Interviewer: The target is an exonuclease domain-containing protein from Pseudomonadota: MPLPVIIDIEASGFGRGSYPVEIGYFAPDGESYCTLILPEPGWTHWDSSAEKVHGITREVLASHGKPAAEVCLALNRSLHGKKVYCDGWAHDYVWLAVMYDAVGLIPSFQLKDLRELLSDCSKSLWHPTRALIETRHAMRRHRASGDARILAETLLETTRQCGGDLQI

The starting binder is a nanobody: EVQLVESGGGLVQTGGSLRLSCTASGSISSFLIMGWYRQVPGTQYELVAGIANNGDTNYEDSVKGRFTISRDNAKNTLYLQMNSLKPEDTGMYYCAGTLRGENRRSWGQGTQVTVSS

Where does it sit?

Designer: On a mostly helical patch. Numbering each chain sequentially, binder Leu32, Ile33, Ala52 and Thr98 cover a hydrophobic surface formed by target Trp89, Ala90, Tyr93, Val94 and Ala97. Around it, polar contacts reach target Asp101, Gln110 and Asp113. The structures, and whether each edit helps or harms binding, are computed rather than measured.

Interviewer: Would phenylalanine in place of Ile33, with lysines in place of Asp56 and Arg100, make a stronger or a weaker candidate?

Designer: Far weaker, the prediction says, so the start remains the incumbent. Ile33 rests against target Trp89 and Ala90, Asp56 hydrogen-bonds to target Gln110, and Arg100 forms a salt bridge with target Asp101. The mutant cannot be placed reliably, and no single edit can be blamed.

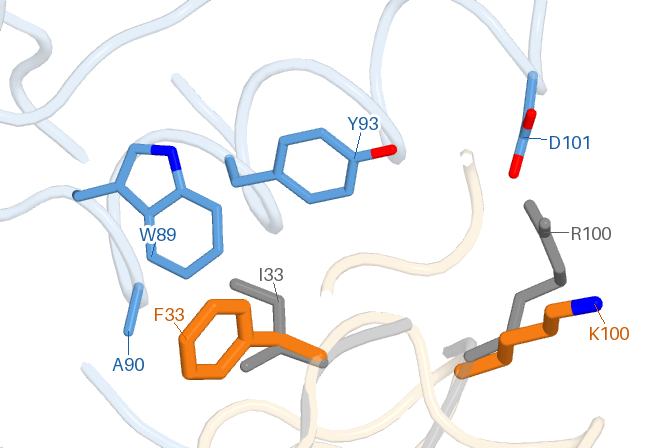
Phenylalanine at 33 and lysine at 100, overlaid on the earlier pose near target Trp89, Ala90 and Asp101, with old side chains gray, new ones orange and target residues blue. These views use one predicted model apiece and draw its polar contacts as dashes; a bond that most other predictions lack is treated as absent in the text.

Interviewer: With leucine in place of Gly50, glutamate in place of Asp56 and arginine in place of Thr98, should we expect improvement?

Designer: No, expect a steep decline. Gly50 grazes target Trp89, Asp56 bonds to target Gln110, and Thr98 lies against target Val94. Every replacement is larger, so crowding is plausible, but there is no dependable pose to check.

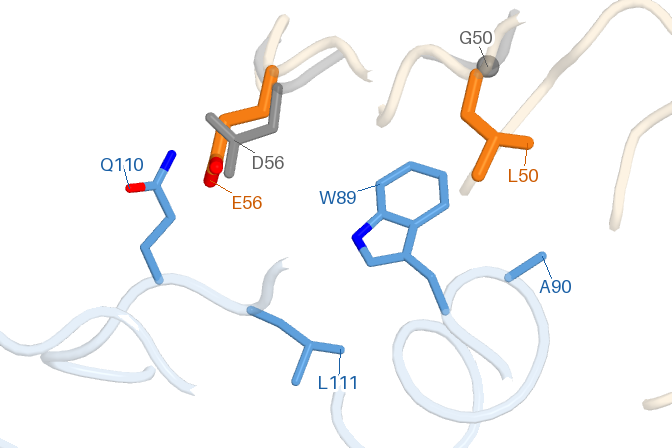
Glutamate at 56 and leucine at 50, overlaid on the earlier pose near target Trp89 and Gln110.

Interviewer: Is isoleucine in place of Asn53, with valines in place of Asn58 and Asn103, bad news for binding?

Designer: Yes, predicted binding suffers badly. Asn53 and Asn58 hydrogen-bond to target Tyr93 and Asp113 respectively, while Asn103 touches target Val94. Hydrocarbon side chains cannot make those bonds, which may matter, though the mutant's placement is uncertain.

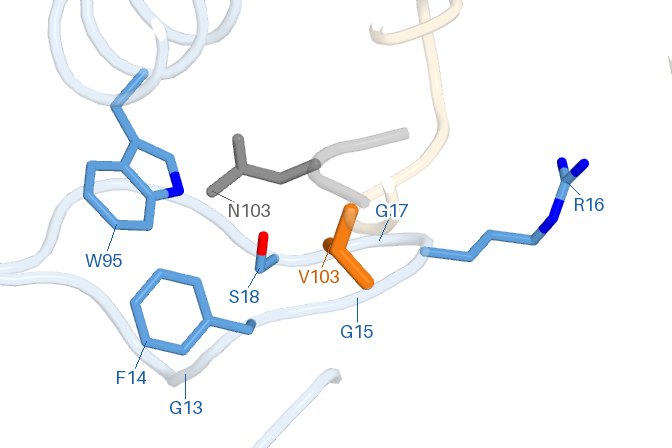
Valine at 103, overlaid on the earlier pose near target Gly15 to Ser18 and Trp95.

Interviewer: Take leucine in place of Ile33, threonine in place of Asn103 and glycine in place of Arg104. Stronger or weaker?

Designer: Stronger, by prediction, and this mutant becomes the incumbent. In CDR1, Leu33 keeps target Trp89 and Ala90 and adds Val94, while binder Leu32 gains target Tyr93. In CDR3, Thr103 retains target Val94, adds packing against Ser18 and Val98, and hydrogen-bonds to the target backbone at Gly15, Gly17 and Ser18, plus the Ser18 side chain. Gly104, like the arginine, only skims that loop, but may let threonine approach it. The three edits share the credit.

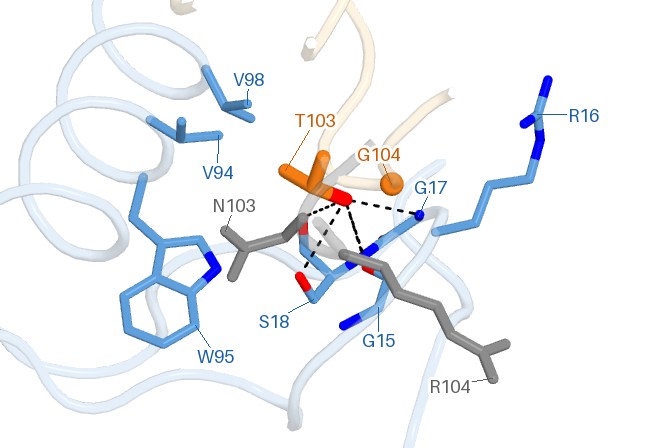
Threonine at 103 and glycine at 104, with target Gly15 to Ser18, Val94 and Val98.

Interviewer: If we put leucine in place of Ala52, should the binder improve?

Designer: No, expect a large decline. This CDR2 position meets target Trp89 and Tyr93 either way, but binder Leu32 loses Tyr93. Alanine probably fills the available space, so a larger residue may push the surfaces apart.

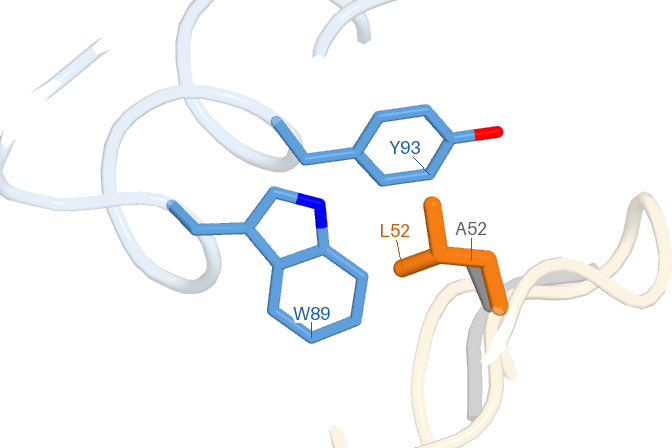
Leucine at 52, with target Trp89 and Tyr93.

Interviewer: Frankly, is serine in place of Arg105 bad news?

Designer: Yes, modelled binding suffers. Arg105 only brushes target His91. The serine's backbone gains a hydrogen bond to target Arg16, but binder Thr103 loses its bond to the side chain of target Ser18, apparently a poor exchange.

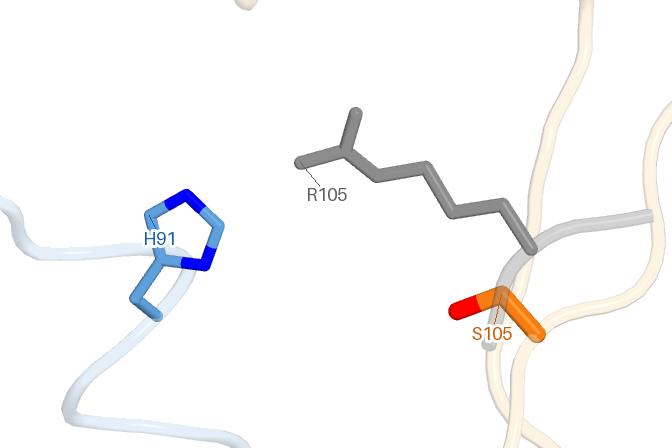
Serine at 105, with target His91.

Interviewer: Would tyrosine in place of Thr103 be stronger or weaker?

Designer: Weaker, as computed. Tyrosine keeps contact with target Val98 and hydrogen-bonds to target Asp101, but gives up all of threonine's bonds to the target loop. Its hydroxyl likely sits too far out to serve the same purpose.

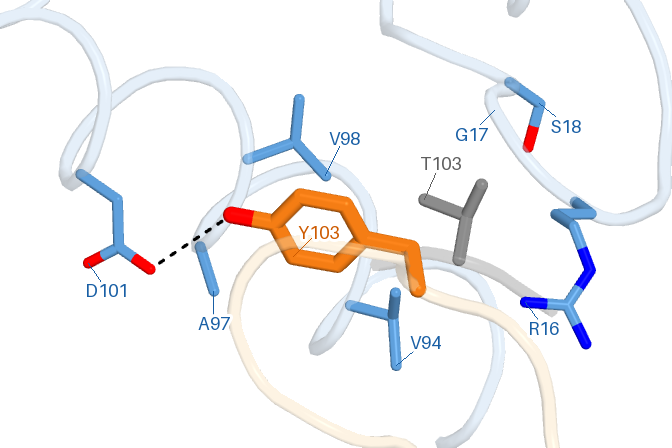
Tyrosine at 103, with target Ser18, Val98 and Asp101.

Interviewer: Should we expect a gain from phenylalanine in place of Leu33?

Designer: No, expect a sharp drop. The ring still meets target Trp89, Ala90 and Val94, and binder Arg100 gains packing against target Asp101. However, binder Leu32 loses target Tyr93 and Val94, suggesting that the ring fits at its neighbor's expense.

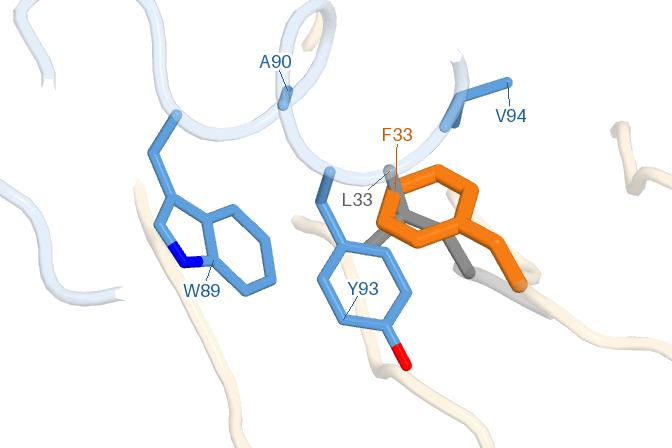
Phenylalanine at 33, with target Trp89, Ala90, Tyr93 and Val94.

Interviewer: Is tryptophan in place of Asn58 bad news for binding?

Designer: Yes, predicted binding falls a long way. Like asparagine, tryptophan lies against target Trp89 and Asp113 and hydrogen-bonds to the latter. Binder Leu32 loses target Val94, but the contacts hardly explain so large a fall.

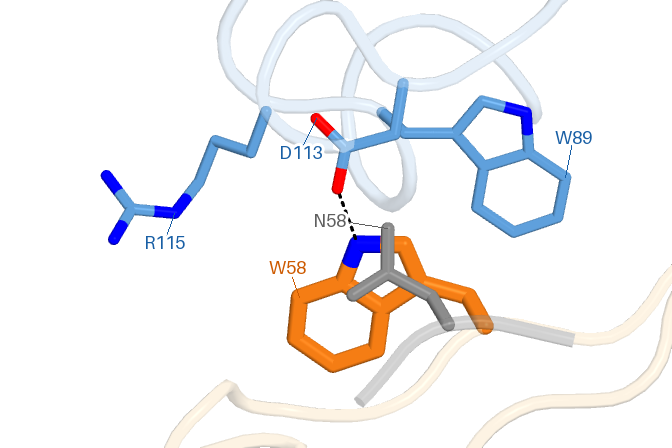
Tryptophan at 58, with target Trp89, Asp113 and Arg115.

Interviewer: What about valine in place of Leu32, isoleucine in place of Asp56 and glutamine in place of Thr103: stronger or weaker?

Designer: Far weaker in the prediction, with no trustworthy pose. The edits alter Leu32's packing against target Tyr93, Val94 and Ala97, Asp56's bond to target Gln110, and Thr103's hold on the target loop all at once, so their effects cannot be separated.

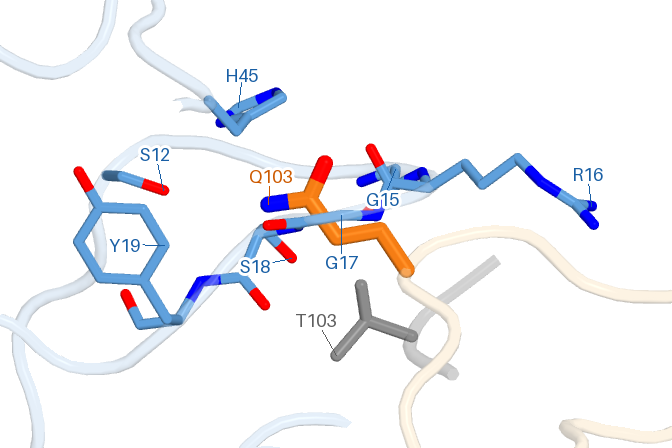
Glutamine at 103, overlaid on the earlier pose near target Gly15 to Ser18.

Interviewer: Should phenylalanine in place of Asn58 improve the binder?

Designer: No, expect a large decline. Contact with target Trp89 and Asp113 persists, but the hydrogen bond goes, and binder Leu32 loses target Tyr93 and Val94. Since tryptophan keeps that bond and also fares badly, bulk is the likelier shared problem.

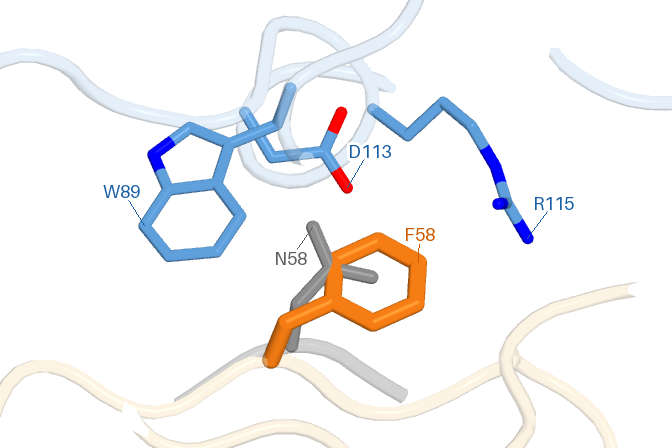
Phenylalanine at 58, with target Trp89, Asp113 and Arg115.

Interviewer: Does tyrosine in place of Asn54 spell trouble?

Designer: Yes, computed binding suffers. Asn54 scarcely reaches target Tyr93, whereas tyrosine settles against target Ile106 and Pro107. Binder Leu33 and Arg100 gain packing against target Tyr93 and Asp101 respectively. Yet binder Leu32 loses target Tyr93 and Val94, and framework Asp61 loses its packing against target Lys123. The ring may shift the whole binder.

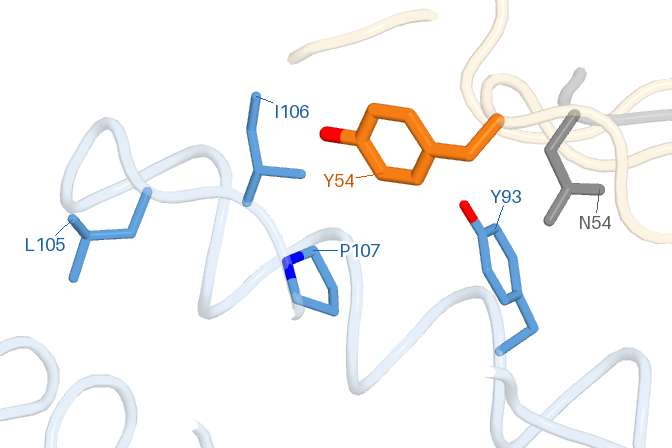
Tyrosine at 54, with target Tyr93, Ile106 and Pro107.

Interviewer: Stronger or weaker with asparagine in place of Ala52, glutamate in place of Asn54 and glutamine in place of Tyr59?

Designer: Much weaker, by prediction. In the incumbent, Asn54 makes little contact and Tyr59 nothing steady, while Ala52 nestles against target Trp89 and Tyr93. A larger, polar residue there is a reasonable suspect, but the edits come together and yield no reliable pose.

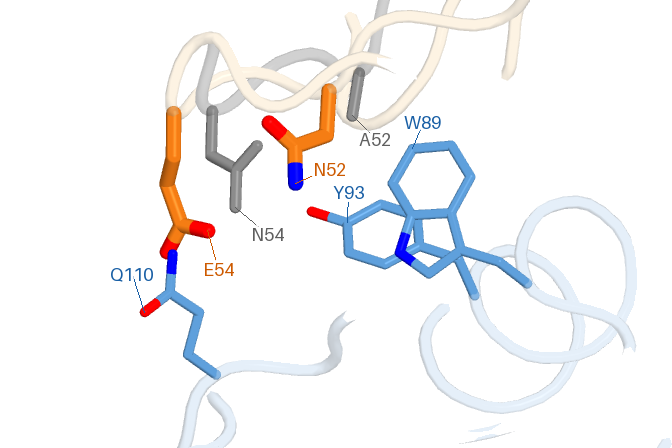
Asparagine at 52 and glutamate at 54, overlaid on the earlier pose near target Trp89, Tyr93 and Gln110.

Interviewer: If we introduce glycine in place of Glu102, should we expect improvement?

Designer: No, expect a decline. Glutamate's salt bridge with target Arg16 disappears, and glycine merely grazes target Val98. Binder Thr103 loses its bond to target Gly15, and binder Leu32 loses target Tyr93 and Val94. Both the missing charge and the added flexibility could loosen CDR3.

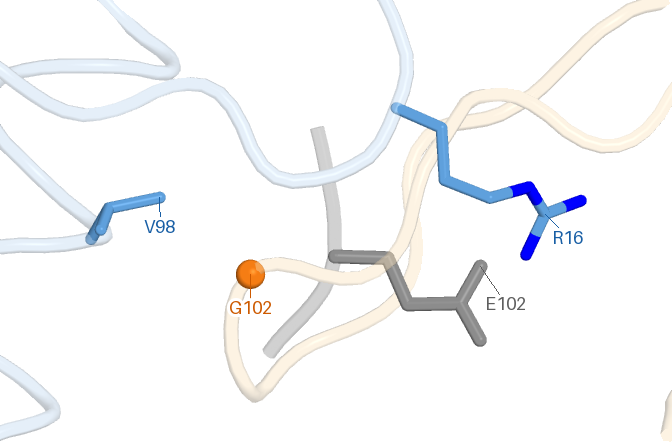
Glycine at 102, with target Arg16 and Val98.

Interviewer: Is it bad news to put isoleucine in place of Leu33, alanine in place of Thr103 and serine in place of Gly104?

Designer: Yes, predicted binding drops. Ile33 gives up target Val94, binder Leu32 loses target Tyr93, and alanine reduces threonine's bonds and packing to glancing contacts. Ser104 now leans on target Gly15 and Arg16, and binder Glu102 gains a backbone bond with target Gly17, but these apparently do not compensate.

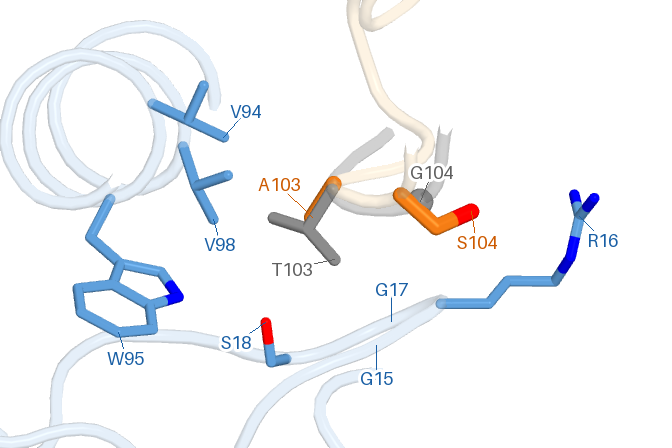
Alanine at 103 and serine at 104, with target Gly15 to Ser18, Val94 and Val98.

Interviewer: Would valine in place of Leu32, alone, be stronger or weaker?

Designer: Far stronger, the prediction says, and it becomes the incumbent. Leucine touches target Tyr93, Val94 and Ala97, while valine keeps only Ala97. Binder Arg100 trades its salt bridge with target Asp101 for packing. These contacts don't explain the gain, though a shorter side chain may seat more easily.

This also cautions against blaming earlier declines on Leu32's lost contacts. And the earlier triple mutant containing this valine presumably suffers from its other edits, or from the combination.

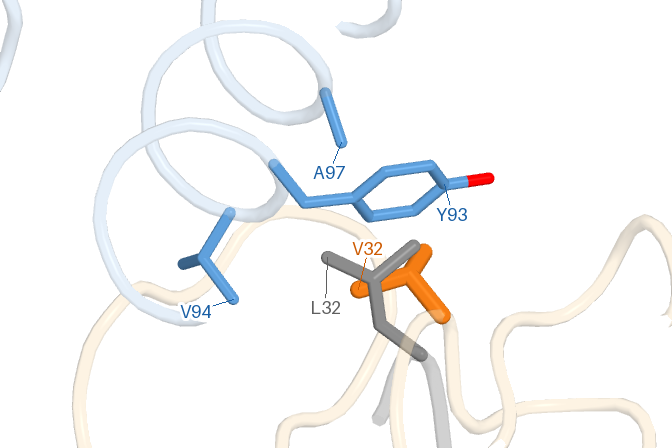
Valine at 32, with target Tyr93, Val94 and Ala97.

Interviewer: Should phenylalanine in place of Asn54 improve on that?

Designer: No, expect a steep decline. A faint contact with target Tyr93 gives way to packing against target Ile106. As with tyrosine, a ring reaching that way is disfavored, though the contacts don't show why.

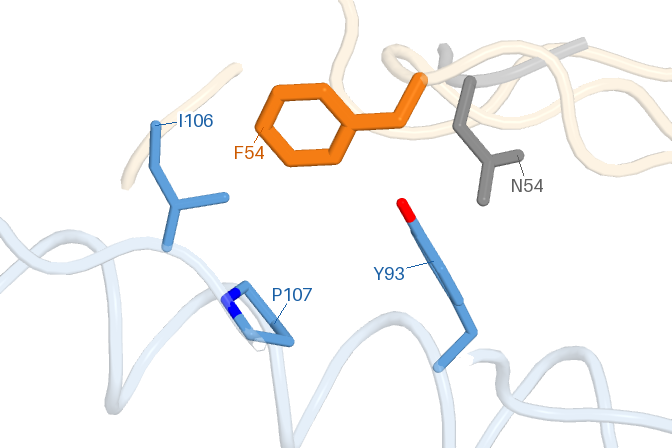
Phenylalanine at 54, with target Tyr93, Ile106 and Pro107.

Interviewer: Is phenylalanine in place of Thr103 bad news?

Designer: Yes, modelled binding suffers greatly, and no convincing pose emerges. Phenylalanine has no hydroxyl to offer the target loop and is probably too large for threonine's niche beside target Ser18, Val94 and Val98.

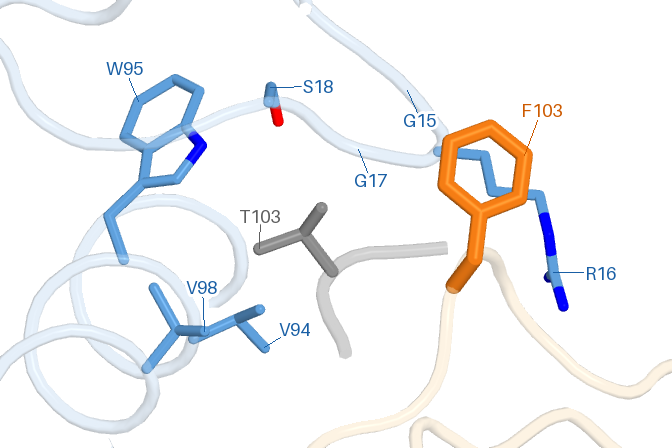
Phenylalanine at 103, overlaid on the earlier pose near target Gly15 to Ser18, Val94 and Val98.

Interviewer: Which design comes out best overall?

Designer: The one carrying Val32, Leu33, Thr103 and Gly104. It is predicted to be far better than the start, with a confidently modelled interface: EVQLVESGGGLVQTGGSLRLSCTASGSISSFVLMGWYRQVPGTQYELVAGIANNGDTNYEDSVKGRFTISRDNAKNTLYLQMNSLKPEDTGMYYCAGTLRGETGRSWGQGTQVTVSS

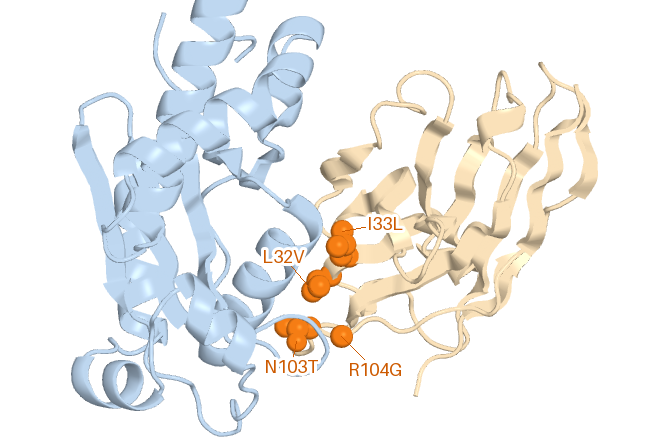
The final complex, with the target pale blue, the binder pale orange and side chains that differ from the start as orange spheres.

Interviewer: So what does this target want from a binder?

Designer: The predictions favor modestly sized side chains over the target's hydrophobic helix: valine at binder position 32 against Ala97, leucine at 33 against Trp89, Ala90 and Val94, alanine at 52 against Trp89 and Tyr93, and threonine at 98 against Val94.

At the target's Gly15 to Ser18 loop, they favor a small hydrogen-bonding threonine at 103, flanked by glycine at 104 and a glutamate at 102 that pairs with target Arg16. The best design also keeps binder Asn53, Asp56 and Asn58 bonded to target Tyr93, Gln110 and Asp113 respectively, and binder Asp61 paired with target Lys123.

They disfavor aromatic rings at binder positions 33, 54, 58 and 103, extra bulk at 52, and trimming Glu102 or Arg105. On this surface, fit appears to matter more than added contact.